The target is a DUF3859 domain-containing protein, or possibly one domain of it. The site is built mainly from two beta strands with backbone available for pairing, along with hydrophobic side chains, several acidic residues and a nearby loop.

Target sequence: MAKRSPVVEMTSYGIYKEWDSKSKHLPKIQEFTTKVPADEEIEFGFIVNIKKAKGEVIEFCIAHPGVKGKKGQTLEPFCGDLHVGSNDWDFYLGDTIQLLDPVDGFESNIGKWRMTITLNDKVIAEKTFDVYARDEGEFWKKRGF

Starting design, a 63-residue minibinder: MIYVIIRVDGDIYTFDFYDDDDGRVAKIQAPPDDANYYVDDDYFYFRSDNHAVYIRDRDDDDD

Predicted starting complex, target first:
Amino acid sequence: MAKRSPVVEMTSYGIYKEWDSKSKHLPKIQEFTTKVPADEEIEFGFIVNIKKAKGEVIEFCIAHPGVKGKKGQTLEPFCGDLHVGSNDWDFYLGDTIQLLDPVDGFESNIGKWRMTITLNDKVIAEKTFDVYARDEGEFWKKRGF
Amino acid sequence: MIYVIIRVDGDIYTFDFYDDDDGRVAKIQAPPDDANYYVDDDYFYFRSDNHAVYIRDRDDDDD
């Protein structure tokens, strides 16, 4: 009996370059870090390569610190599941810092972001990012305030 | 062929992605506004507001 065991490797994590929506490429890594400044448009997360898992179901989740949506409501965690279609997958899970409400600013993005991928009720990839505010004076000077 | 069924329960939208041959291949819950997705044989993305999932199938790149 040969029982396949999925092989999972986190190939990058941290801050990614702006994604090109016209290409069929995953985002390209810019900086390996778990410390993410709360700057507008910063994209962060991780990429895992998953092998030998065709036919399995994986679950993903982003547990953010209470990010607010356009109506001022606190958003639910971003979660879902995916049926693995091949034995060699690259999988990016991530999020982007947004200034959604001038009154709230970046503040609802500040805190810990836990991103997980689960296979058969077992966590196979996990990263926690600390999104932090830069020095407030330096931050506003950079943004033209 | 891939098709999407969107189900609404209050303010929560569920996006169910189906393949004619394989049945349901993905389920994603997200707010309805600005949802944007693309799927073909070797690439998938879903983006809603600032959330994102991107997948590249590497088995078929050689064909």

All structures and binding outcomes here come from computation, and none has been measured.

At the start, the binder's third strand pairs with target Cys79, Asp81 and His83. Its sixth strand and adjoining loop residues run along the target from Asp88 to Thr96. Binder side chains meet target Phe60, Phe78, Leu82, Trp89 and Phe91 in one patch, and Trp19, Leu26, Pro27 and Tyr92 in another.

## Mutant 1: Y45F/A52R

Against the target, Y45F/A52R is predicted to perform on par with the starting design, which stays in place. Binder position 45, in the fifth strand, still rests on target Trp19 without its hydroxyl. In the sixth strand, Arg52 keeps the backbone hydrogen bond to target Gly94 and forms a salt bridge with target Glu43. Binder Arg47 loses its own bridge to that glutamate, so one arginine may simply be replacing another.

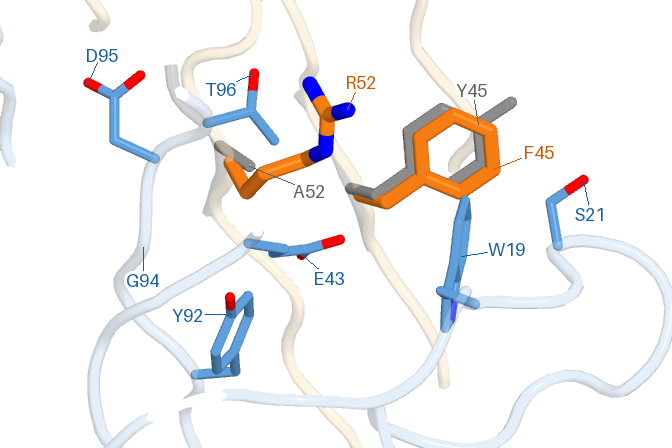
A52R and Y45F near target Trp19, Glu43 and Tyr92, with old side chains in gray, new ones in orange and target residues in blue. In every panel, a dashed line is a polar contact in that particular model; the text counts only contacts that most of the models share.

## Mutant 2: R24K/N50D

When R24K/N50D is modeled, the stability of the complex is essentially unaffected, and neither mutation is kept. In the binder's third strand, Lys24 lies against target His83 but lacks the arginine's salt bridge to target Asp81. Loop residue Asp50 keeps its backbone pairing with target Thr96 while bringing a negative charge close to target Asp95. Both changes look unfavorable, and the contacts don't explain why they are tolerated.

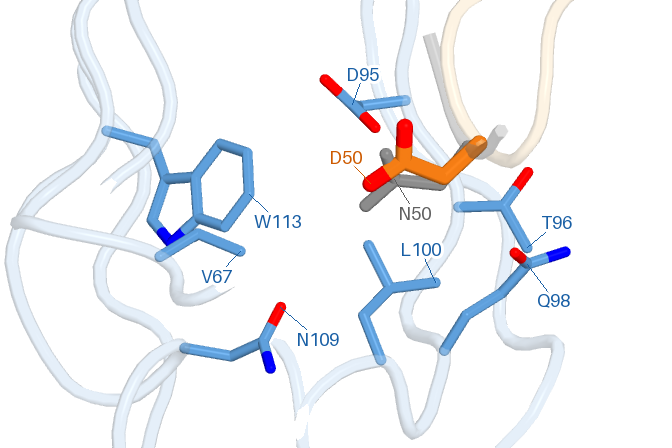
N50D beside target Asp95, Thr96 and Gln98.

## Mutant 3: Y54I/R58K

Once Y54I/R58K is made, the predicted interaction is strengthened, and this becomes the best design so far. Ile54, in the binder's sixth strand, touches the same target residues as the tyrosine: Trp19, Leu26, Pro27 and Tyr92. Just past that strand, Lys58 preserves the salt bridge to target Asp90, and elsewhere binder Pro31 gains contact with target Leu75. Beta-branched isoleucine suits a strand and may fit this hydrophobic patch better, but the contacts change little and neither mutation can be credited alone.

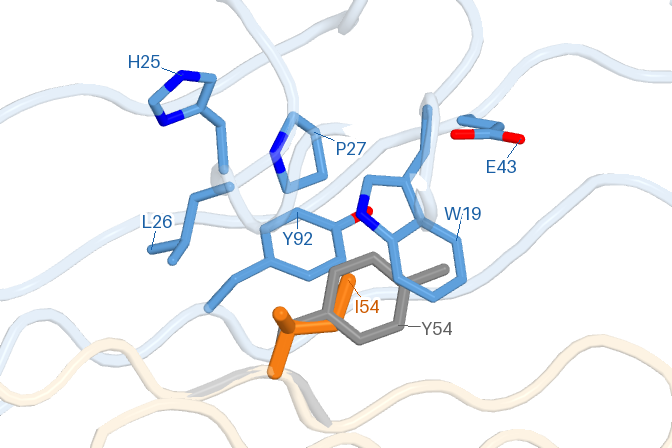
Y54I among target Trp19, Leu26, Pro27 and Tyr92.

## Mutant 4: R24N/I54N

R24N/I54N is predicted to perform far worse than the best design so far and is dropped. The model cannot place this binder reliably, so we can only reason from the old contacts. Asparagine cannot reproduce binder Arg24's salt bridge with target Asp81, and at binder position 54 it puts a polar amide where isoleucine meets a hydrophobic patch. Since mutant 2 loses that salt bridge harmlessly, I54N is the likelier cause.

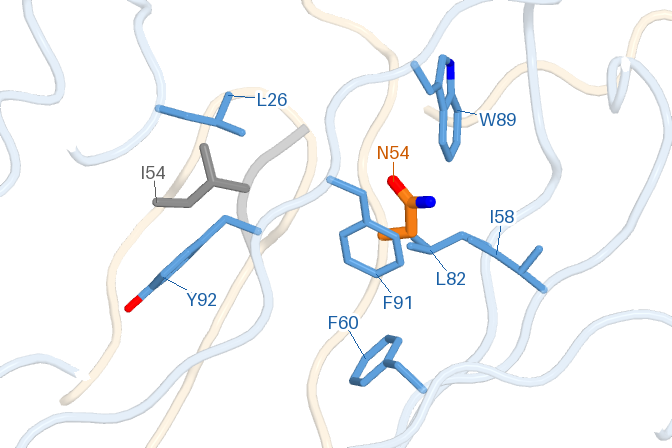
I54N laid onto the earlier design's pose, with target Leu26, Phe91 and Tyr92 among the residues drawn.

## Mutant 5: F44L/H51A

Modeling F44L/H51A leaves the complex about as stable as before, so the best design so far stands. Binder position 44, in the fifth strand, only grazes target Leu82 with either side chain. At the start of the sixth strand, Ala51 still touches target Phe78, and a backbone hydrogen bond to target Asp95 replaces the one made by histidine. The imidazole ring therefore seems dispensable.

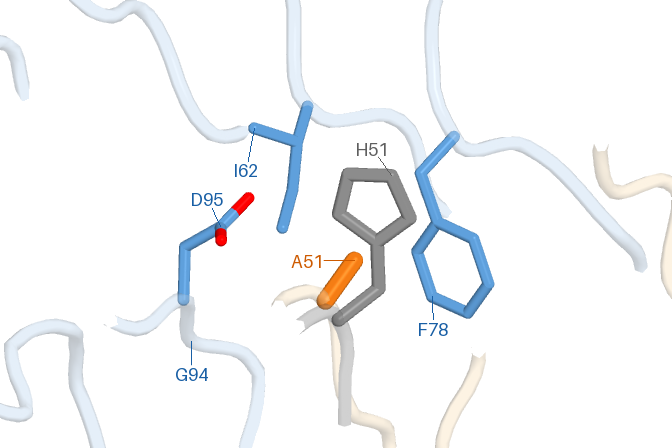
H51A next to target Phe78, Gly94 and Asp95.

## Mutant 6: Y45M/A52S

With Y45M/A52S, the predicted interaction is preserved, and the mutations are not carried forward. Binder Met45 makes only glancing contact with target Trp19 and Ser21, where tyrosine sits firmly. Binder Ser52 adds contact with target Tyr92 and keeps the backbone bond to Gly94. An aromatic ring at position 45 appears optional, at least with this partner mutation.

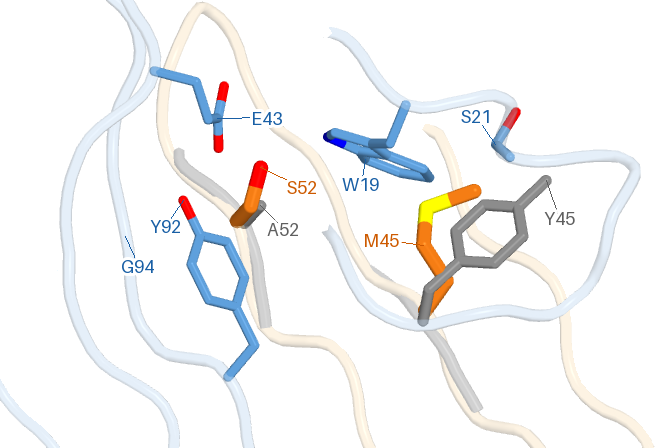
A52S and Y45M with target Trp19, Ser21, Tyr92 and Gly94.

## Mutant 7: D57Q

Against the target, D57Q is expected to perform on par with the best design so far and is not kept. At the end of the binder's sixth strand, Asp57 hydrogen-bonds to target Ser86 and leans on Trp89. The longer, neutral glutamine hydrogen-bonds to Trp89 instead and lies along target Gly85 and Ser86, while binder Lys58 loses its packing against target Asp90. This looks like an even exchange of polar contacts.

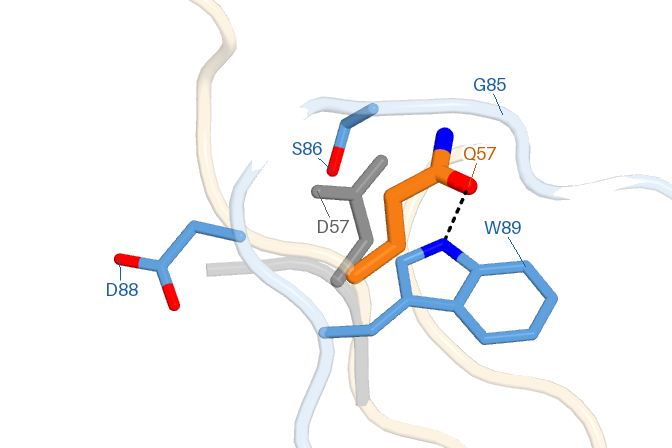
D57Q near target Gly85, Ser86, Asp88 and Trp89.

## Mutant 8: N50R

When N50R is modeled, the complex is stabilized, making this the best design so far. In the loop before the binder's sixth strand, Asn50 pairs with the backbone of target Thr96 and hydrogen-bonds to Gln98. Arginine keeps that pairing, forms a salt bridge with target Asp95, and hydrogen-bonds to target Asn109 and the Gln98 backbone.

As a lone mutation, it earns the credit. Aspartate here carries no evident penalty in mutant 2, so arginine's reach and extra hydrogen bonding may matter as much as its charge.

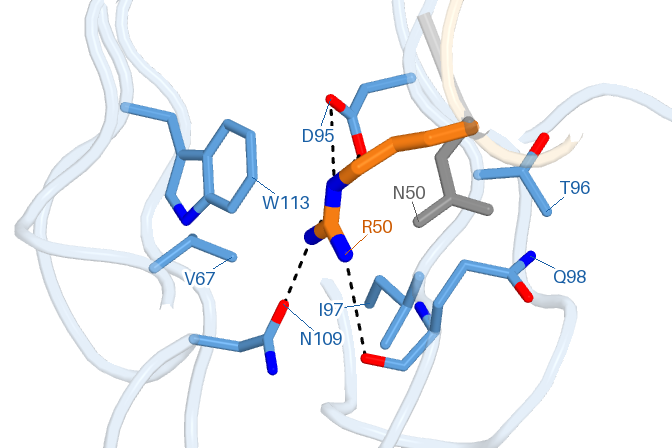
N50R with target Asp95, Thr96, Gln98 and Asn109.

## Mutant 9: Y45S/V53M

Once Y45S/V53M is made, the predicted interaction is undermined, and the pair is discarded. Binder Ser45 still touches target Trp19 but no longer Ser21. In the sixth strand, Met53 keeps valine's contacts with target Phe60, Phe78 and Phe91 and extends to Leu82. Binder Arg50 also loses its salt bridge to target Asp95. Methionine may crowd the patch, or serine may cover too little of the tryptophan, and this pair cannot separate the two.

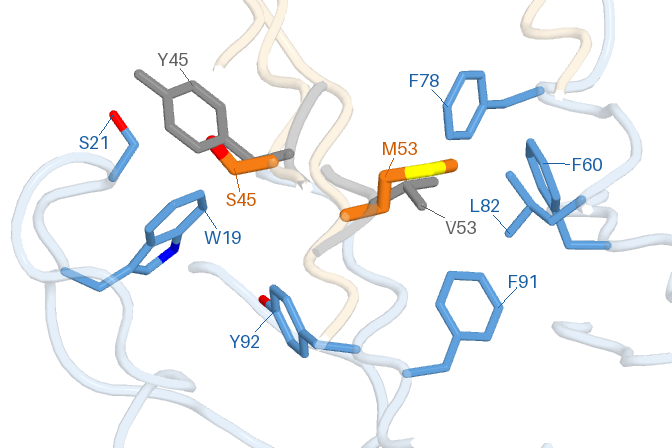
V53M and Y45S with target Trp19, Phe60, Phe78, Leu82 and Phe91.

## Mutant 10: K27R/I55A

K27R/I55A is predicted to perform better than the best design so far and takes its place. In the binder's third strand, Arg27 keeps the backbone pairing with target Asp81 and adds a further backbone hydrogen bond there. In the sixth strand, Ala55 stays against target Trp89 and Phe91 but gives up Leu82, which binder Ala26 and Phe44 now contact. The smaller side chain may let its neighbors settle closer, though either mutation could supply the gain.

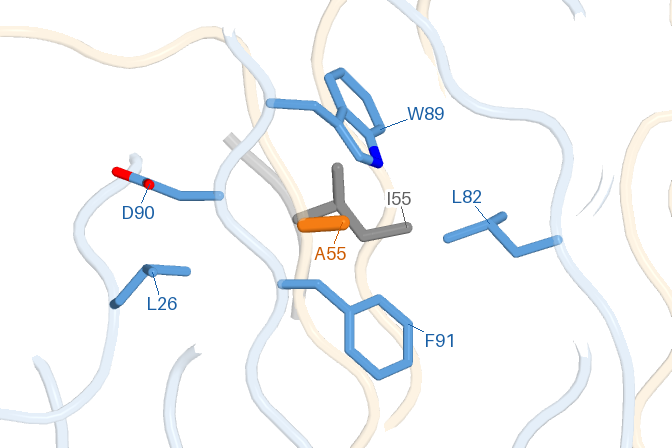
I55A beside target Leu82, Trp89 and Phe91.

## Mutant 11: F44N/A55P

In the model, F44N/A55P severely destabilizes the complex and is rejected. No trustworthy bound structure emerges. Beforehand, binder Phe44 rests on target Leu82, and binder Ala55 on target Trp89 and Phe91. Asparagine brings a polar group into this hydrophobic region, while proline lacks a backbone NH and tends to distort a strand, here one that pairs directly with the target. Either could plausibly cause the loss.

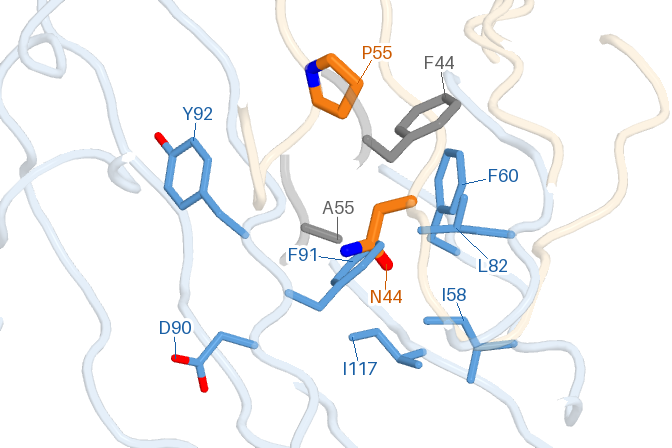
A55P and F44N laid onto the earlier design's pose, near target Phe60, Leu82 and Phe91.

## Mutant 12: V25I/A52T

After V25I/A52T, the computed interaction is about the same, so neither mutation is retained. Ile25, in the binder's third strand, keeps the backbone pairing with target His83 and adds packing against it. Binder Thr52 contacts target Tyr92 and Gly94 as alanine does. Binder His51 loses its hydrogen bond to target Asp95 and binder Ala55 loses touch with target Phe91, so small gains and losses may cancel.

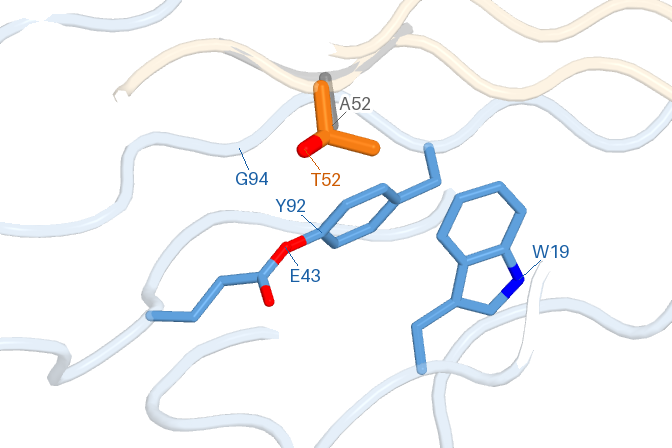
A52T near target Trp19, Glu43, Tyr92 and Gly94.

## Mutant 13: D41L

Against the target, D41L is predicted to perform worse than the best design so far and is set aside. Binder Asp41 sits in a loop and only brushes target Gly85, and leucine finds no consistent partner. Yet binder Arg24 loses its bonds to target Asp81 and His83, while binder Tyr3 now pairs with His83. That suggests a change in the binder's fold or placement, perhaps because aspartate suits this turn better than leucine.

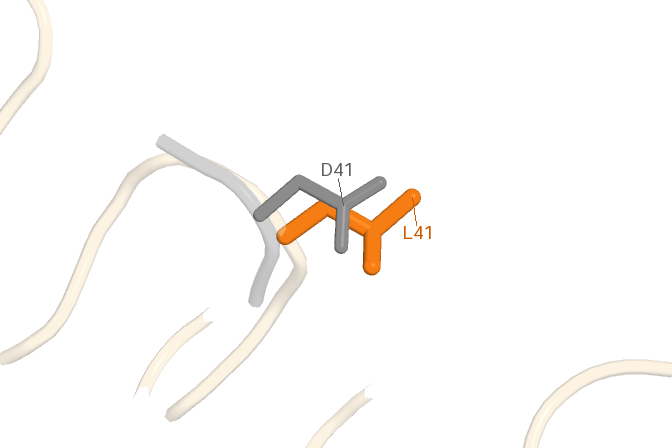
D41L, with no target residue close enough to be drawn.

## Mutant 14: A52T

When A52T is modeled alone, the complex is essentially unaffected, and alanine stays. Binder Thr52 again touches target Tyr92 and pairs with Gly94. The losses at binder His51 and Ala55 recur, and new salt bridges to target Lys70 and Lys71 bring no net benefit. With arginine and serine also tolerated in earlier pairs, position 52 seems to contribute mainly through its backbone.

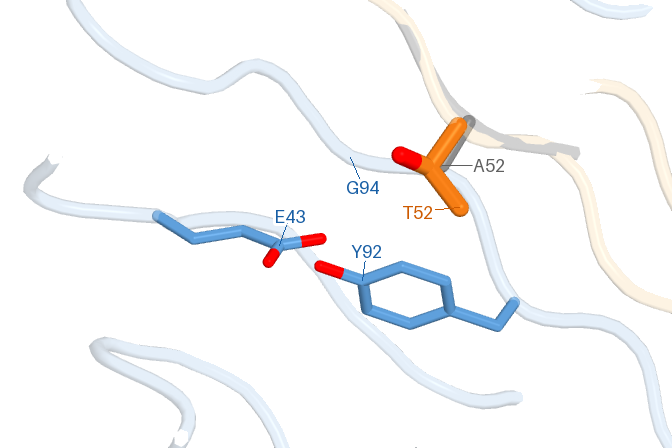
A52T with target Glu43, Tyr92 and Gly94.

## Mutant 15: V53I/I54S

With V53I/I54S in place, the predicted interaction is undermined, and the pair is dropped. Binder Ile53 adds target Leu82 and Leu93 to valine's contacts. Binder Ser54 keeps its backbone pairing with target Tyr92 and touches Trp19, but loses the packing on Leu26, Pro27 and Tyr92. Uncovering that patch is a likely cost, consistent with mutant 4. Crowding at position 53 remains possible too, as in mutant 9.

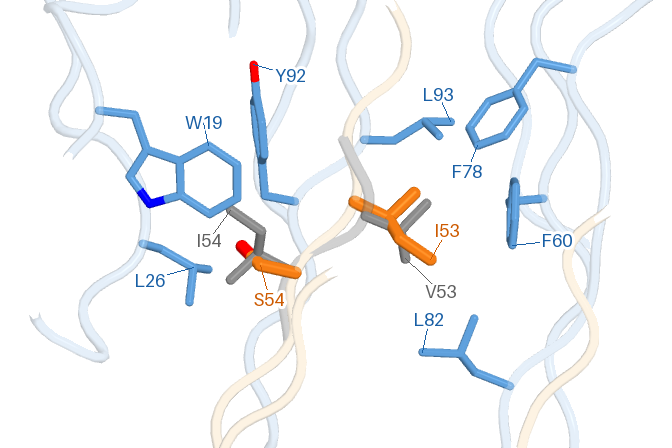
V53I and I54S with target Trp19, Leu26, Phe60, Phe78 and Tyr92.

## Mutant 16: Q29E/A52T

Q29E/A52T is predicted to perform on par with the best design so far and is not adopted. Binder Glu29, in the third strand, pairs with the backbone of target Cys79 just as glutamine does, and its new charge finds no partner on the target. Binder Thr52 repeats its contacts with target Tyr92 and Gly94. Since A52T alone is neutral, Q29E appears neutral too.

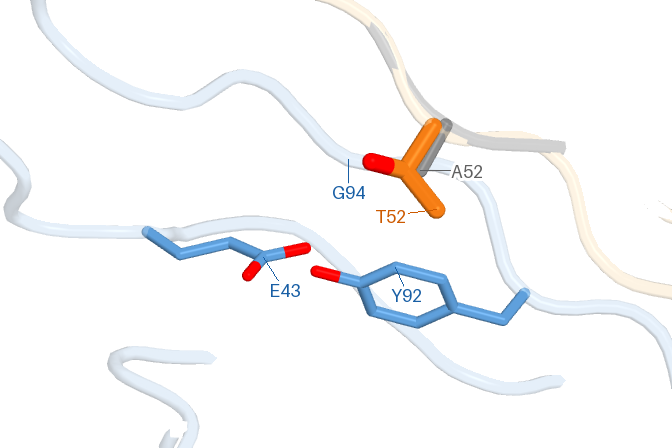
A52T alongside target Glu43, Tyr92 and Gly94.

## What this target wants

The best design overall is mutant 10, which carries K27R/N50R/Y54I/I55A/R58K. It is predicted to bind far better than the starting design, with a confidently modeled interface.

Final sequence: MIYVIIRVDGDIYTFDFYDDDDGRVARIQAPPDDANYYVDDDYFYFRSDRHAVIARDKDDDDD

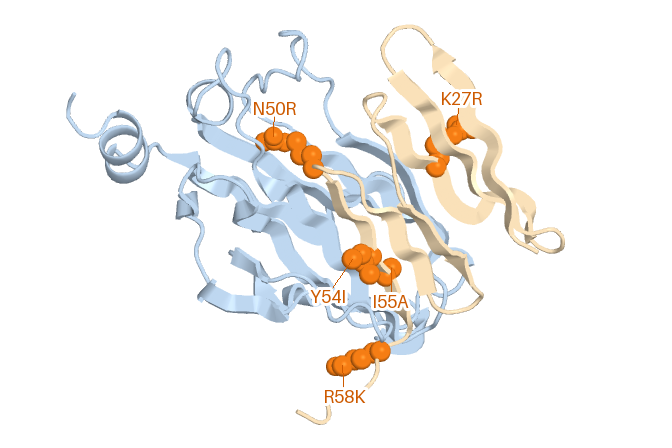
The whole final complex, with the target in pale blue, the binder in pale orange and side chains that differ from the start as orange spheres.

The predictions favor a binder that pairs with both target strands, through binder positions 25, 27 and 29 on one side and 50, 52, 54, 56 and 58 on the other. Among these, positions 25, 29 and 52 tolerate the side chains tried.

They also favor compact hydrophobic side chains along the binder's sixth strand: valine at 53 against target Phe60, Phe78 and Phe91, isoleucine at 54 against target Leu26, Pro27 and Tyr92, and alanine at 55 against target Trp89 and Phe91. Binder Ile28, Phe44 and Phe46 complete the packing. The clearest single gain is binder Arg50, reaching target Asp95 and Asn109. Binder Arg27 and Lys58 belong to favored pairs, but their own contributions are unresolved.

The predictions disfavor leucine in place of binder Asp41. On the weaker evidence of paired mutations, they also argue against small polar residues at 54, larger ones at 53, proline at 55, asparagine at 44 and possibly serine at 45.